The target is a phosphoribosylglycinamide formyltransferase from unclassified Elusimicrobiota, possibly just one domain of it: MAAMSGEDKTLKRVREICLKIPDMTETSSWGHANWRVGKKLFAAFDEFKGRKTLSFFTGVAGQDDLLADRRFALSPYTDHHGWLCLQLDRDTDWTEVRALIVRSHALVTAAAAPKGGATA

The starting design is a 72-residue helical minibinder: QSYKEIKAELKRKAEAVETQEEEERWFKNALEFARGNVEALFIVADVYISVFGPLPSKAVELLDKELKKALQ

Folding the sequences together gives this model.
């Protein structure tokens, strides 16, 4: 069953970025695409009432600089979880989006690593 | 049953989820359990996000409705 008639260009751009991330699996939550490494989410696309958003992980410590920029917001109900979202539109800087997704993946992957591995 | 115990039980069930259908069913069952209780509703959101990631907009809509009812 094809869920999409006509291609969403914004979703296509996000998907193209995520496809280049190592060990990525595309999954769906509530009918919207998202991207995982193992079970761990690192990016989620959503569309609600015509507004398209990207959710991505920053960790709590990484949020302050981004939240000073009005384009970013905490994902709903995510107090202290480390997730932000960015509204995607025709003015979106796709180099910036790629950097956000790459960093989210790196942070999520690092959080899964054994604590005794690399540092003393 | 304390809120700490409720959170732990909800999290164990969430961690056993394997499919999108199970994820959606877990959330809807959790909302039904927490209905009328503002603190329990926030616990449902907290557990969802810690296990699955950000709430999709459709899940936010359901939670908003339950919170609105509980706060009236």
């Amino acid at each position: 069953m094809a869920a999409m008639s006509g291609e969403d260009k914004t979703l296509k751009r996000v998907r193209e970025i995520c496809l280049k991330i190592p060990d990525m699996t595309e999954t769906s939550s509530w009918g919207h695409a998202n991207w995982r490494v193992g079970k761990k989410l690192f990016a989620a696309f959503d569309e609600f009432k015509g507004r398209k958003t990207l959710s991505f992980f920053t960790g709590v410590a990484g949020q302050d600089d981004l939240l000073a920029d009005r384009r970013f917001a905490l994902s709903p109900y995510t107090d202290h979880h480390g997730w932000l979202c960015l509204q995607l539109d025709r003015d979106t800087d796709w180099t910036e989006v790629r950097a956000l997704i790459v960093r989210s993946h790196a942070l999520v992957t690092a959080a899964a690593a054994p604590k005794g591995g690399a540092t003393a | 049953q304390s809120y700490k115990e409720i959170k732990a039980e909800l999290k164990r069930k969430a961690e056993a989820v394997e499919t999108q259908e199970e994820e959606e069913r877990w959330f809807k069952n959790a909302l039904e359990f927490a209905r009328g209780n503002v603190e329990a509703l926030f616990i449902v959101a907290d557990v969802y996000i810690s296990v699955f990631g950000p709430l999709p907009s459709k899940a936010v809509e359901l939670l908003d409705k339950e919170l609105k009812k509980a706060l009236q």

The target site combines strand residues, including Ser29, His32, Arg36, Lys40, Leu41, Asp46, Phe48, Ser55 and Trp83, with loops bearing Trp30, Lys39, Tyr77 and His81. At the outset, the binder's second and fourth helices meet Trp30, while its third and fourth meet Tyr77. All structures and changes in binding described here are computed, and none has been measured.

Each design is built from and compared with the reference, the best design so far. Replacements carry forward only when their design becomes the reference. They are always in the binder, and every contact names the binder's residue first and its target partners second.

## Design 1

Gln20, in helix 2, rests against target Ser28 and Ser29, and the loop residue Pro56 against Trp30. Would Q20V and P56S make predicted binding worse or better? Better, and this design becomes the reference.

Val20 meets Thr27 and Ser29, and Ser56 stays beside Trp30. Binder Glu15, Val17 and Ser50 gain backbone hydrogen bonds to the target's Lys39–Lys40 stretch, though Glu23 loses its bond to Ser29. The binder may be settling more closely, but neither replacement can be credited alone.

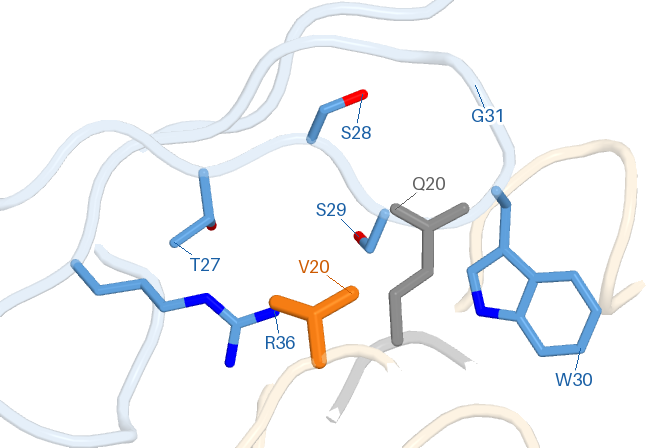
Q20V near target Thr27, Ser28 and Ser29, with the old side chain gray, the new one orange and target residues blue. In every panel, a dashed line is a polar contact in that particular model; the description keeps to bonds found in a majority of the models.

## Design 2

Phe42, Leu63 and Leu67 surround target Tyr77, while Ser57 hydrogen-bonds to target Asp46. If I introduce F42L, S57D, L63Y and L67W, does predicted binding go down? Yes, it drops sharply.

Tyr63 still reaches Tyr77, but Leu42 and Trp67 do not. Asp57 puts a negative charge beside target Asp46, so repulsion probably compounds the poorer packing.

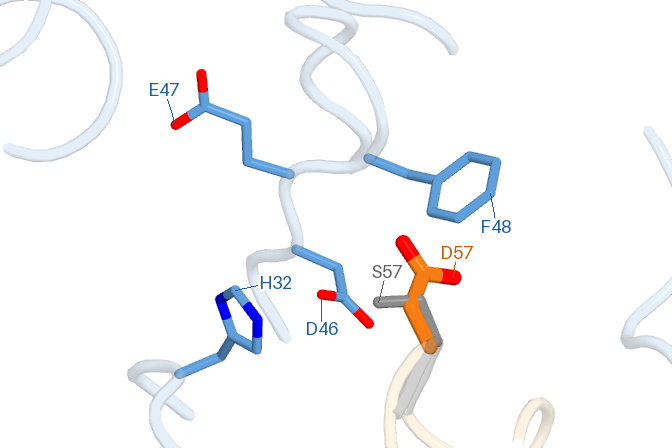
S57D with target His32, Asp46 and Phe48.

## Design 3

Glu24 hydrogen-bonds to the backbone of target Trp30, Ser56 touches that residue, and Phe42 and Leu63 flank Tyr77. Do E24L, F42A, S56L and L63H give better predicted affinity than the reference has? No, far poorer.

The binder cannot be placed reliably, so its new contacts are unknown. Disturbing both aromatic patches at once is a plausible cause.

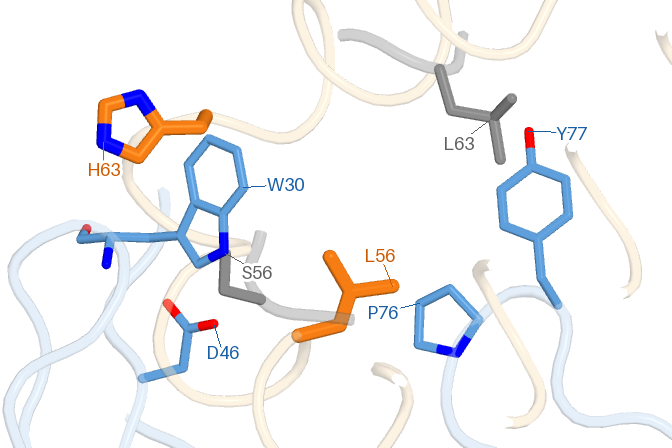
S56L and L63H laid onto the earlier design's pose, near target Trp30, Asp46 and Tyr77.

## Design 4

Lys28 lies against target Trp30, Ser50 makes a backbone hydrogen bond to Lys40, and Leu55 touches Tyr77. Do K28R, S50E and L55P leave predicted binding unchanged? No, it goes up, and this design becomes the reference.

Arg28 and Glu50 preserve the old contacts, while Pro55 only grazes Pro76 and Thr78. Binder Val60 now reaches Tyr77, and Ile49 adds a backbone bond to Lys40. Proline may stiffen the loop, and glutamate may suit the nearby target lysines.

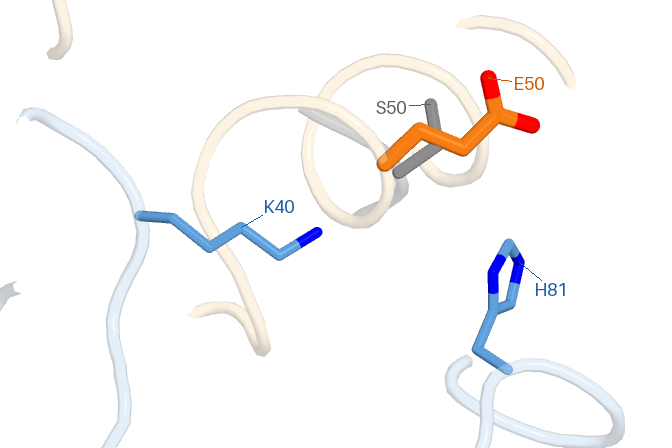
S50E with target Lys40 and His81.

## Design 5

Ile49 contacts target Tyr77, Thr78 and His81, Pro54 sits against Leu41 and Trp83, and Asp64 hydrogen-bonds to Tyr77. What is the predicted effect of I49L, P54Y and D64K on binding? Strongly negative.

Leu49 loses Tyr77 and the backbone bond to Lys40. Tyr54 trades Leu41 for Ser55, Ser75 and Thr78, and Lys64 touches Tyr77 without bonding to it. Shape seems to matter here, since even isoleucine's isomer fits differently.

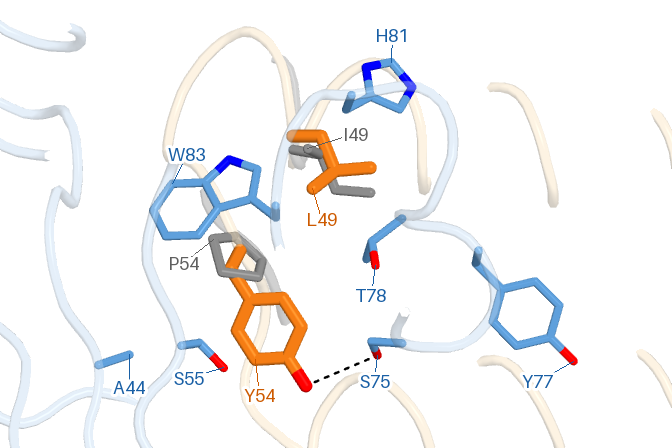
P54Y and I49L among target Ser55, Tyr77, His81 and Trp83.

## Design 6

Glu24 bonds to target Trp30, Phe52 leans on Lys39 and pairs backbones with Leu41, and Pro54 touches Leu41 and Trp83. How would E24M, F52D and P54W change the modelled engagement with the target? They weaken it greatly.

Met24 keeps contact but loses the hydrogen bond. Asp52 forms a salt bridge with Arg36 and Trp54 bonds to Ser55, yet both leave Leu41. These gains apparently cannot offset the lost backbone bonds along target Lys39–Leu41.

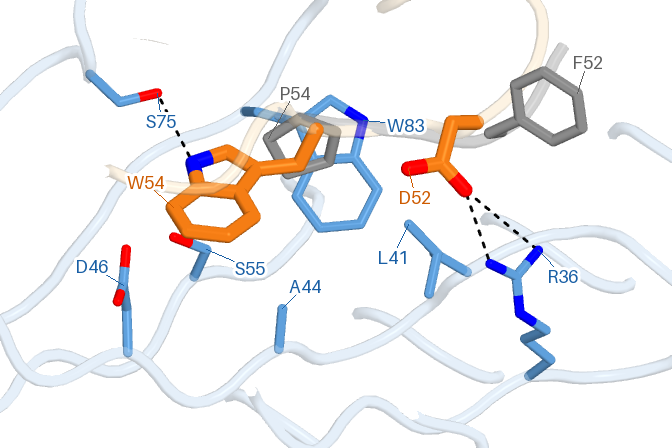
P54W and F52D with target Arg36, Leu41, Ser55 and Trp83.

## Design 7

Pro54 rests on target Leu41 and Trp83, Pro55 grazes Pro76 and Thr78, and Val60 covers Pro76 and Tyr77. Hypothetically, would P54K, P55L and V60A make predicted binding worse or better? Much worse.

Lys54 gains a salt bridge with target Asp46 but leaves Leu41. Leu55 regains Tyr77, while Ala60 loses Pro76. Removing both prolines probably loosens the loop.

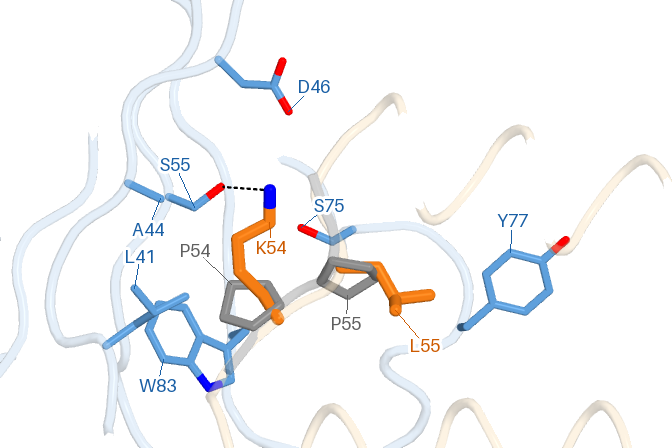
P54K and P55L near target Leu41, Asp46, Tyr77 and Trp83.

## Design 8

Val51 brushes target Lys39 and Lys40, and Ser56 lies beside Trp30. If I introduce V51E and S56L, does predicted binding go down? Yes, it falls.

Glu51 forms no salt bridge with either lysine, and Leu56 turns from Trp30 to Ala44. Binder Ile49 and Phe52 lose their hold on Lys40 and Lys39, suggesting that the bulkier leucine may nudge the binder aside.

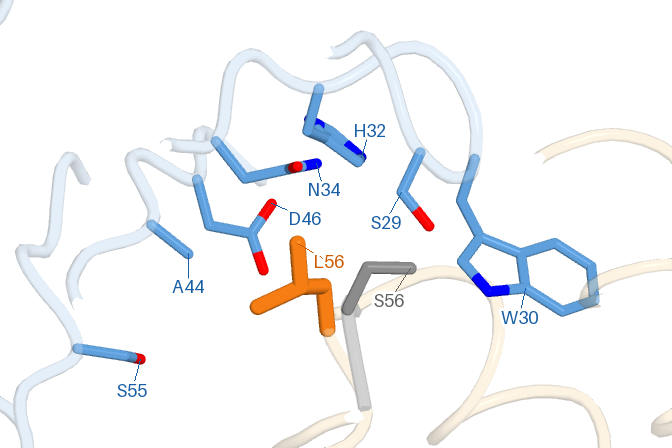
S56L with target Trp30, His32 and Ala44.

## Design 9

Glu50 makes a backbone bond to target Lys40, Ser57 bonds to Asp46, and Lys58 touches Trp30. Do E50Q, S57N and K58V give better predicted affinity than the reference has? No, about equal, so the reference stays.

Gln50 and Val58 keep those contacts, suggesting that neither charge is essential. Asn57 gives up the side-chain bond to target Asp46 but bonds to His32 and the Glu47 backbone, apparently an even trade.

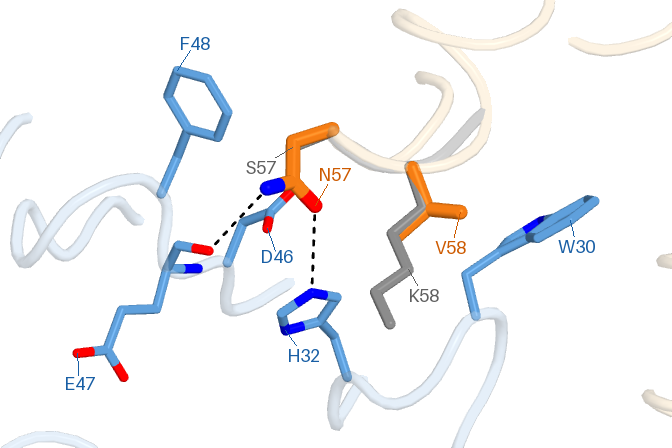
S57N and K58V with target Trp30, His32, Asp46 and Glu47.

## Design 10

Phe27 lies against target Trp30, while Phe52 contacts Lys39 and the Leu41 backbone. Do F27H and F52L leave predicted binding unchanged? No, it goes down steeply.

His27 still meets Trp30, but Leu52 merely brushes Arg36, and binder residues 49, 50 and 52 lose their backbone bonds to the target. The phenylalanine at 52 may hold this segment against the target strand.

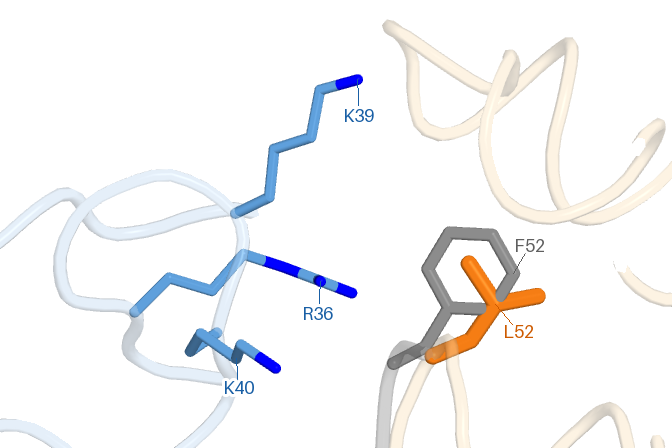
F52L near target Arg36, Lys39 and Lys40.

## Design 11

Binder Tyr48 hydrogen-bonds to target Trp30, and Glu50 makes its backbone bond to Lys40. What is the predicted effect of Y48G and E50T? Markedly negative.

Gly48 has no lasting contact, and Thr50 loses the bond to Lys40. Glycine and β-branched threonine both favor helices less, so the end of helix 3 may be losing its shape.

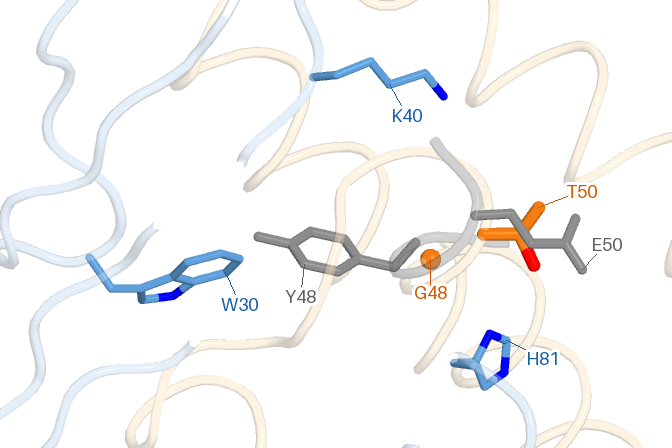
E50T and Y48G with target Trp30, Lys40 and His81.

## Design 12

Glu15 makes a backbone bond to target Lys39, Phe27 touches Trp30, and Leu63 and Leu67 touch Tyr77. How would E15D, F27G, L63I and L67F change modelled engagement? They weaken it.

Asp15, Ile63 and Phe67 retain their partners, but Gly27 scarcely reaches Trp30. Binder Phe42 also leaves Tyr77, and Pro54 leaves Leu41. Thinner nonpolar packing is the likely cost.

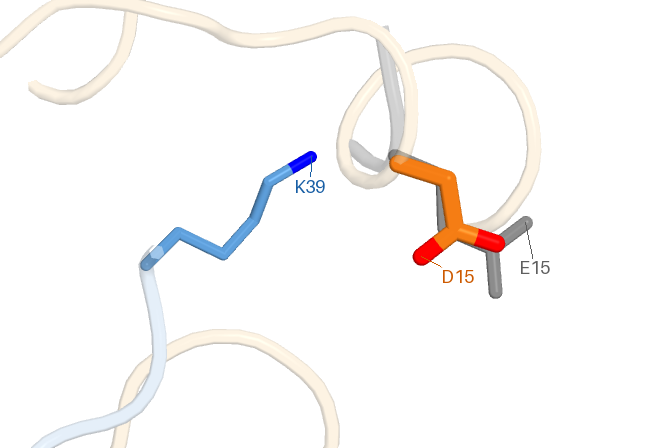
E15D beside target Lys39.

## Design 13

Glu23 forms a salt bridge with target Arg36, Pro54 touches Leu41 and Trp83, and Val60 touches Pro76 and Tyr77. Would E23Y, P54W and V60F make predicted binding worse or better? Far worse.

Tyr23 swaps the salt bridge for contact with Ser29 and Trp30, and Phe60 loses Pro76. Trp54 reaches Ser75 and Cys85 but leaves Leu41, as does the backbone of binder Phe52. The large rings probably pry the binder away from that strand.

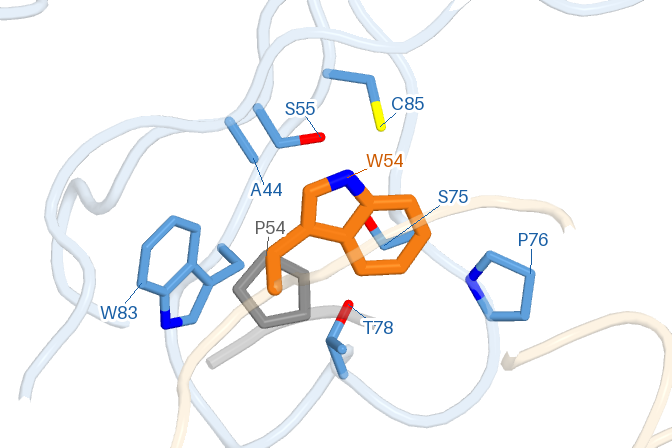
P54W among target Ser55, Ser75, Trp83 and Cys85.

## Design 14

Arg28 and Lys58 lie against target Trp30, while Lys4 and Leu71 have no lasting target contact. If I introduce K4A, R28E, K58G and L71R, does predicted binding go down? No, it goes up, and this design becomes the reference.

Glu28 and Gly58 only skim Trp30, and Ala4 and Arg71 stay clear of the target. Binder Tyr48 now rests against Trp30 instead of bonding to it, while Ser56 and Ser57 reach His32. Removing long, positive side chains may let the binder settle closer, though no replacement is isolated.

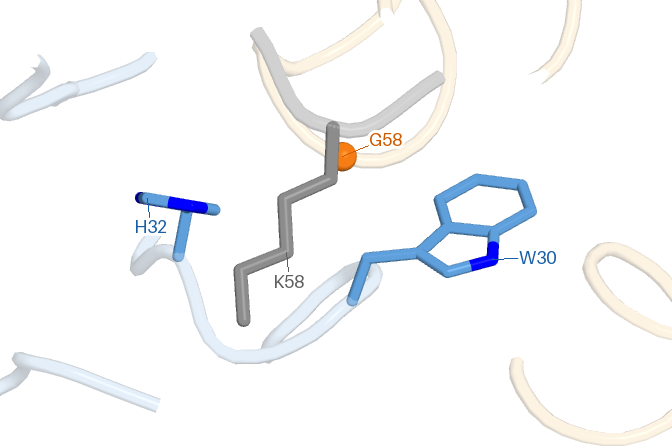
K58G near target Trp30 and His32.

## Design 15

Glu15 makes a backbone bond to target Lys39, Glu23 pairs with Arg36, Glu61 touches Phe48, and Asp64 bonds to Tyr77. Do E15R, E23M, E61A and D64F give better predicted affinity than the reference has? No, much poorer.

No dependable binding arrangement emerges. Losing the acidic partners of target Arg36 and Tyr77 may contribute, but there are no contacts to confirm it.

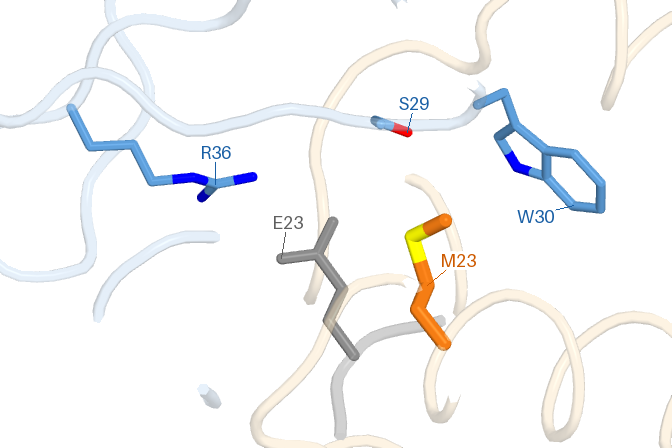
E23M with target Ser29, Trp30 and Arg36.

## Design 16

Val20 touches target Thr27, and binder Asp46 hydrogen-bonds to His81. Do V20T and D46N leave predicted binding unchanged? Yes, essentially, and the reference stays.

Thr20 and Asn46 keep the same contacts, and binder Glu23 regains its bond to Ser29. Both replacements preserve shape, and the bond to target His81 seems not to need a charge.

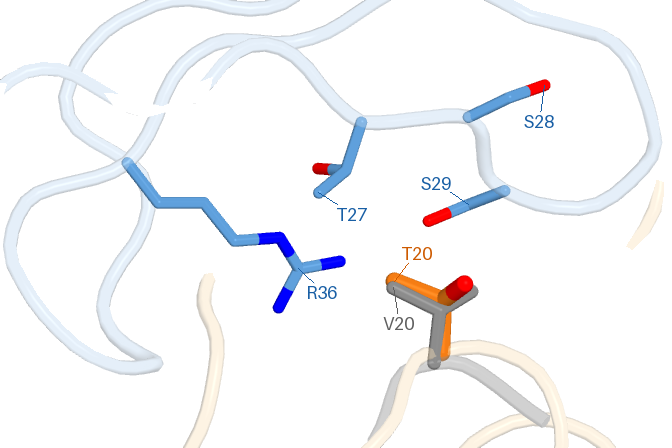
V20T near target Thr27, Ser29 and Arg36.

## Design 17

Ser56 bonds to the backbone of target Ser29 and touches His32, while Asp64 bonds to Tyr77. What is the predicted effect of S56R and D64I? Heavily negative.

Arg56 spreads across the site and forms a salt bridge with target Asp46, but binder Ser57 loses its side-chain bond to that residue. Ile64 cannot hydrogen-bond to the Tyr77 hydroxyl. The arginine seems to displace useful contacts as it makes its own.

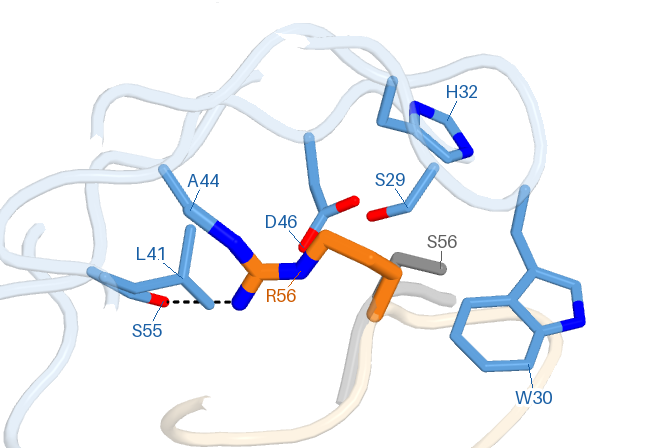
S56R among target Ser29, Trp30, His32 and Asp46.

## Design 18

Glu23 pairs with target Arg36, Ser57 bonds to His32 and Asp46, Leu62 touches Trp30, and Leu63 touches Tyr77. How would E23D, S57Y, L62V and L63T change modelled engagement? They weaken it severely.

Asp23 keeps the salt bridge and Thr63 still meets Tyr77. Tyr57, however, loses the serine's side-chain bonds, and the shorter Val62 no longer reaches Trp30. Those are the likeliest costs.

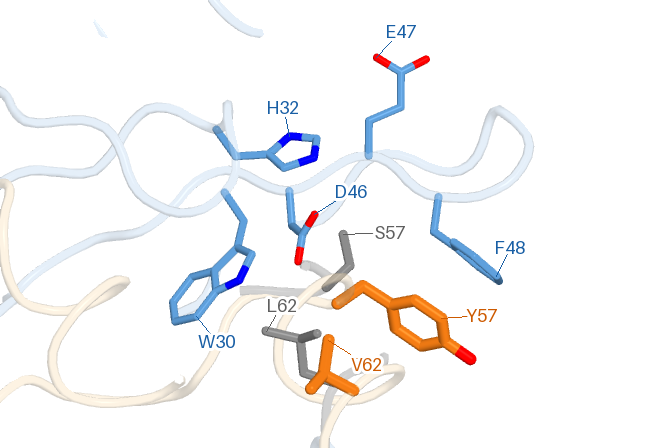
S57Y and L62V with target Trp30, His32, Asp46 and Phe48.

## Design 19

Ile49 nestles among target Tyr77, Thr78 and His81, and Ser57 bonds to His32 and Asp46. Hypothetically, would I49F and S57D make predicted binding worse or better? Much worse.

Phe49 loses Tyr77, as leucine did. Asp57 gives up the serine's side-chain bonds and again sits close to the like charge of target Asp46. Poor fit and repulsion may both contribute.

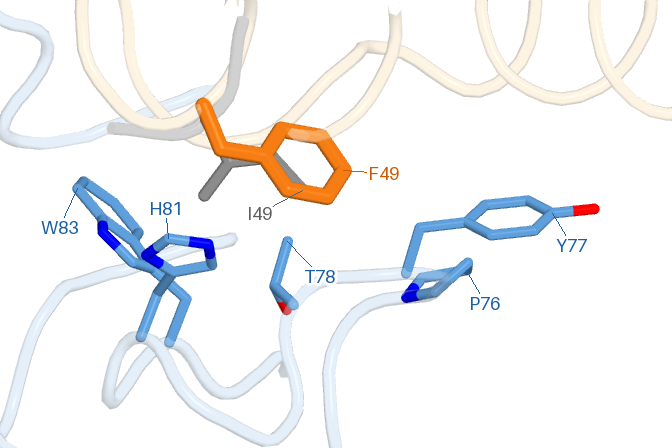
I49F among target Tyr77, Thr78 and His81.

## What this target wants

The best overall is design 14, whose interface is confidently modelled and whose predicted binding is far better than the starting design's: QSYAEIKAELKRKAEAVETVEEEERWFENALEFARGNVEALFIVADVYIEVFGPPSSGAVELLDKELKKARQ

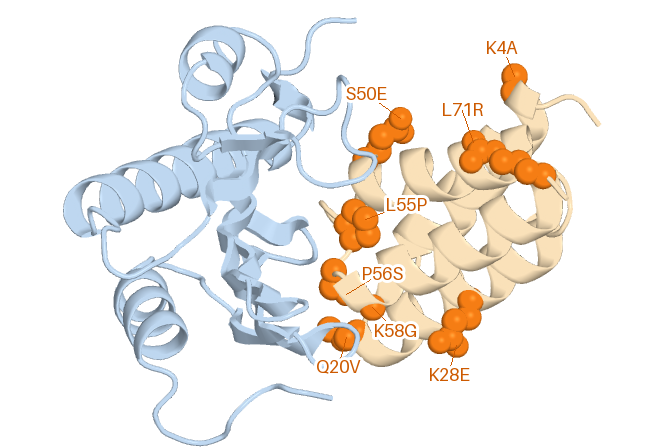
The final complex, with the target pale blue, the binder pale orange and side chains that differ from the start as orange spheres.

This design carries K4A, Q20V, K28E, S50E, L55P, P56S, K58G and L71R. Because replacements always came in groups, the preference at any one position is an inference.

The predictions favor nonpolar cover for the target's two aromatic loop residues, each with a hydrogen bond alongside. Binder Phe27, Tyr48 and Leu62 enclose Trp30, with Glu24 bonding to its backbone. Binder Phe42, Ile49, Val60, Leu63 and Leu67 surround Tyr77, with Asp64 as its polar partner.

They also favor backbone bonds from binder residues 15, 17, 50 and 52 to target Lys39–Leu41, apparently supported by Phe52 and a compact Pro54. Binder Glu23 supplies an acid for Arg36. Position 56 suits a small serine, and 57 a small, neutral hydrogen bonder, serine or asparagine, facing target His32 and Asp46. Binder positions 20, 28, 46 and 58 appear more forgiving.

The predictions disfavor aspartate or tyrosine at binder position 57, bulk at 54 or 56, glycine at 27 or 48, and replacing Ile49, Phe52 or Asp64. New salt bridges that come at the expense of the existing fit appear only in designs predicted to bind much less well.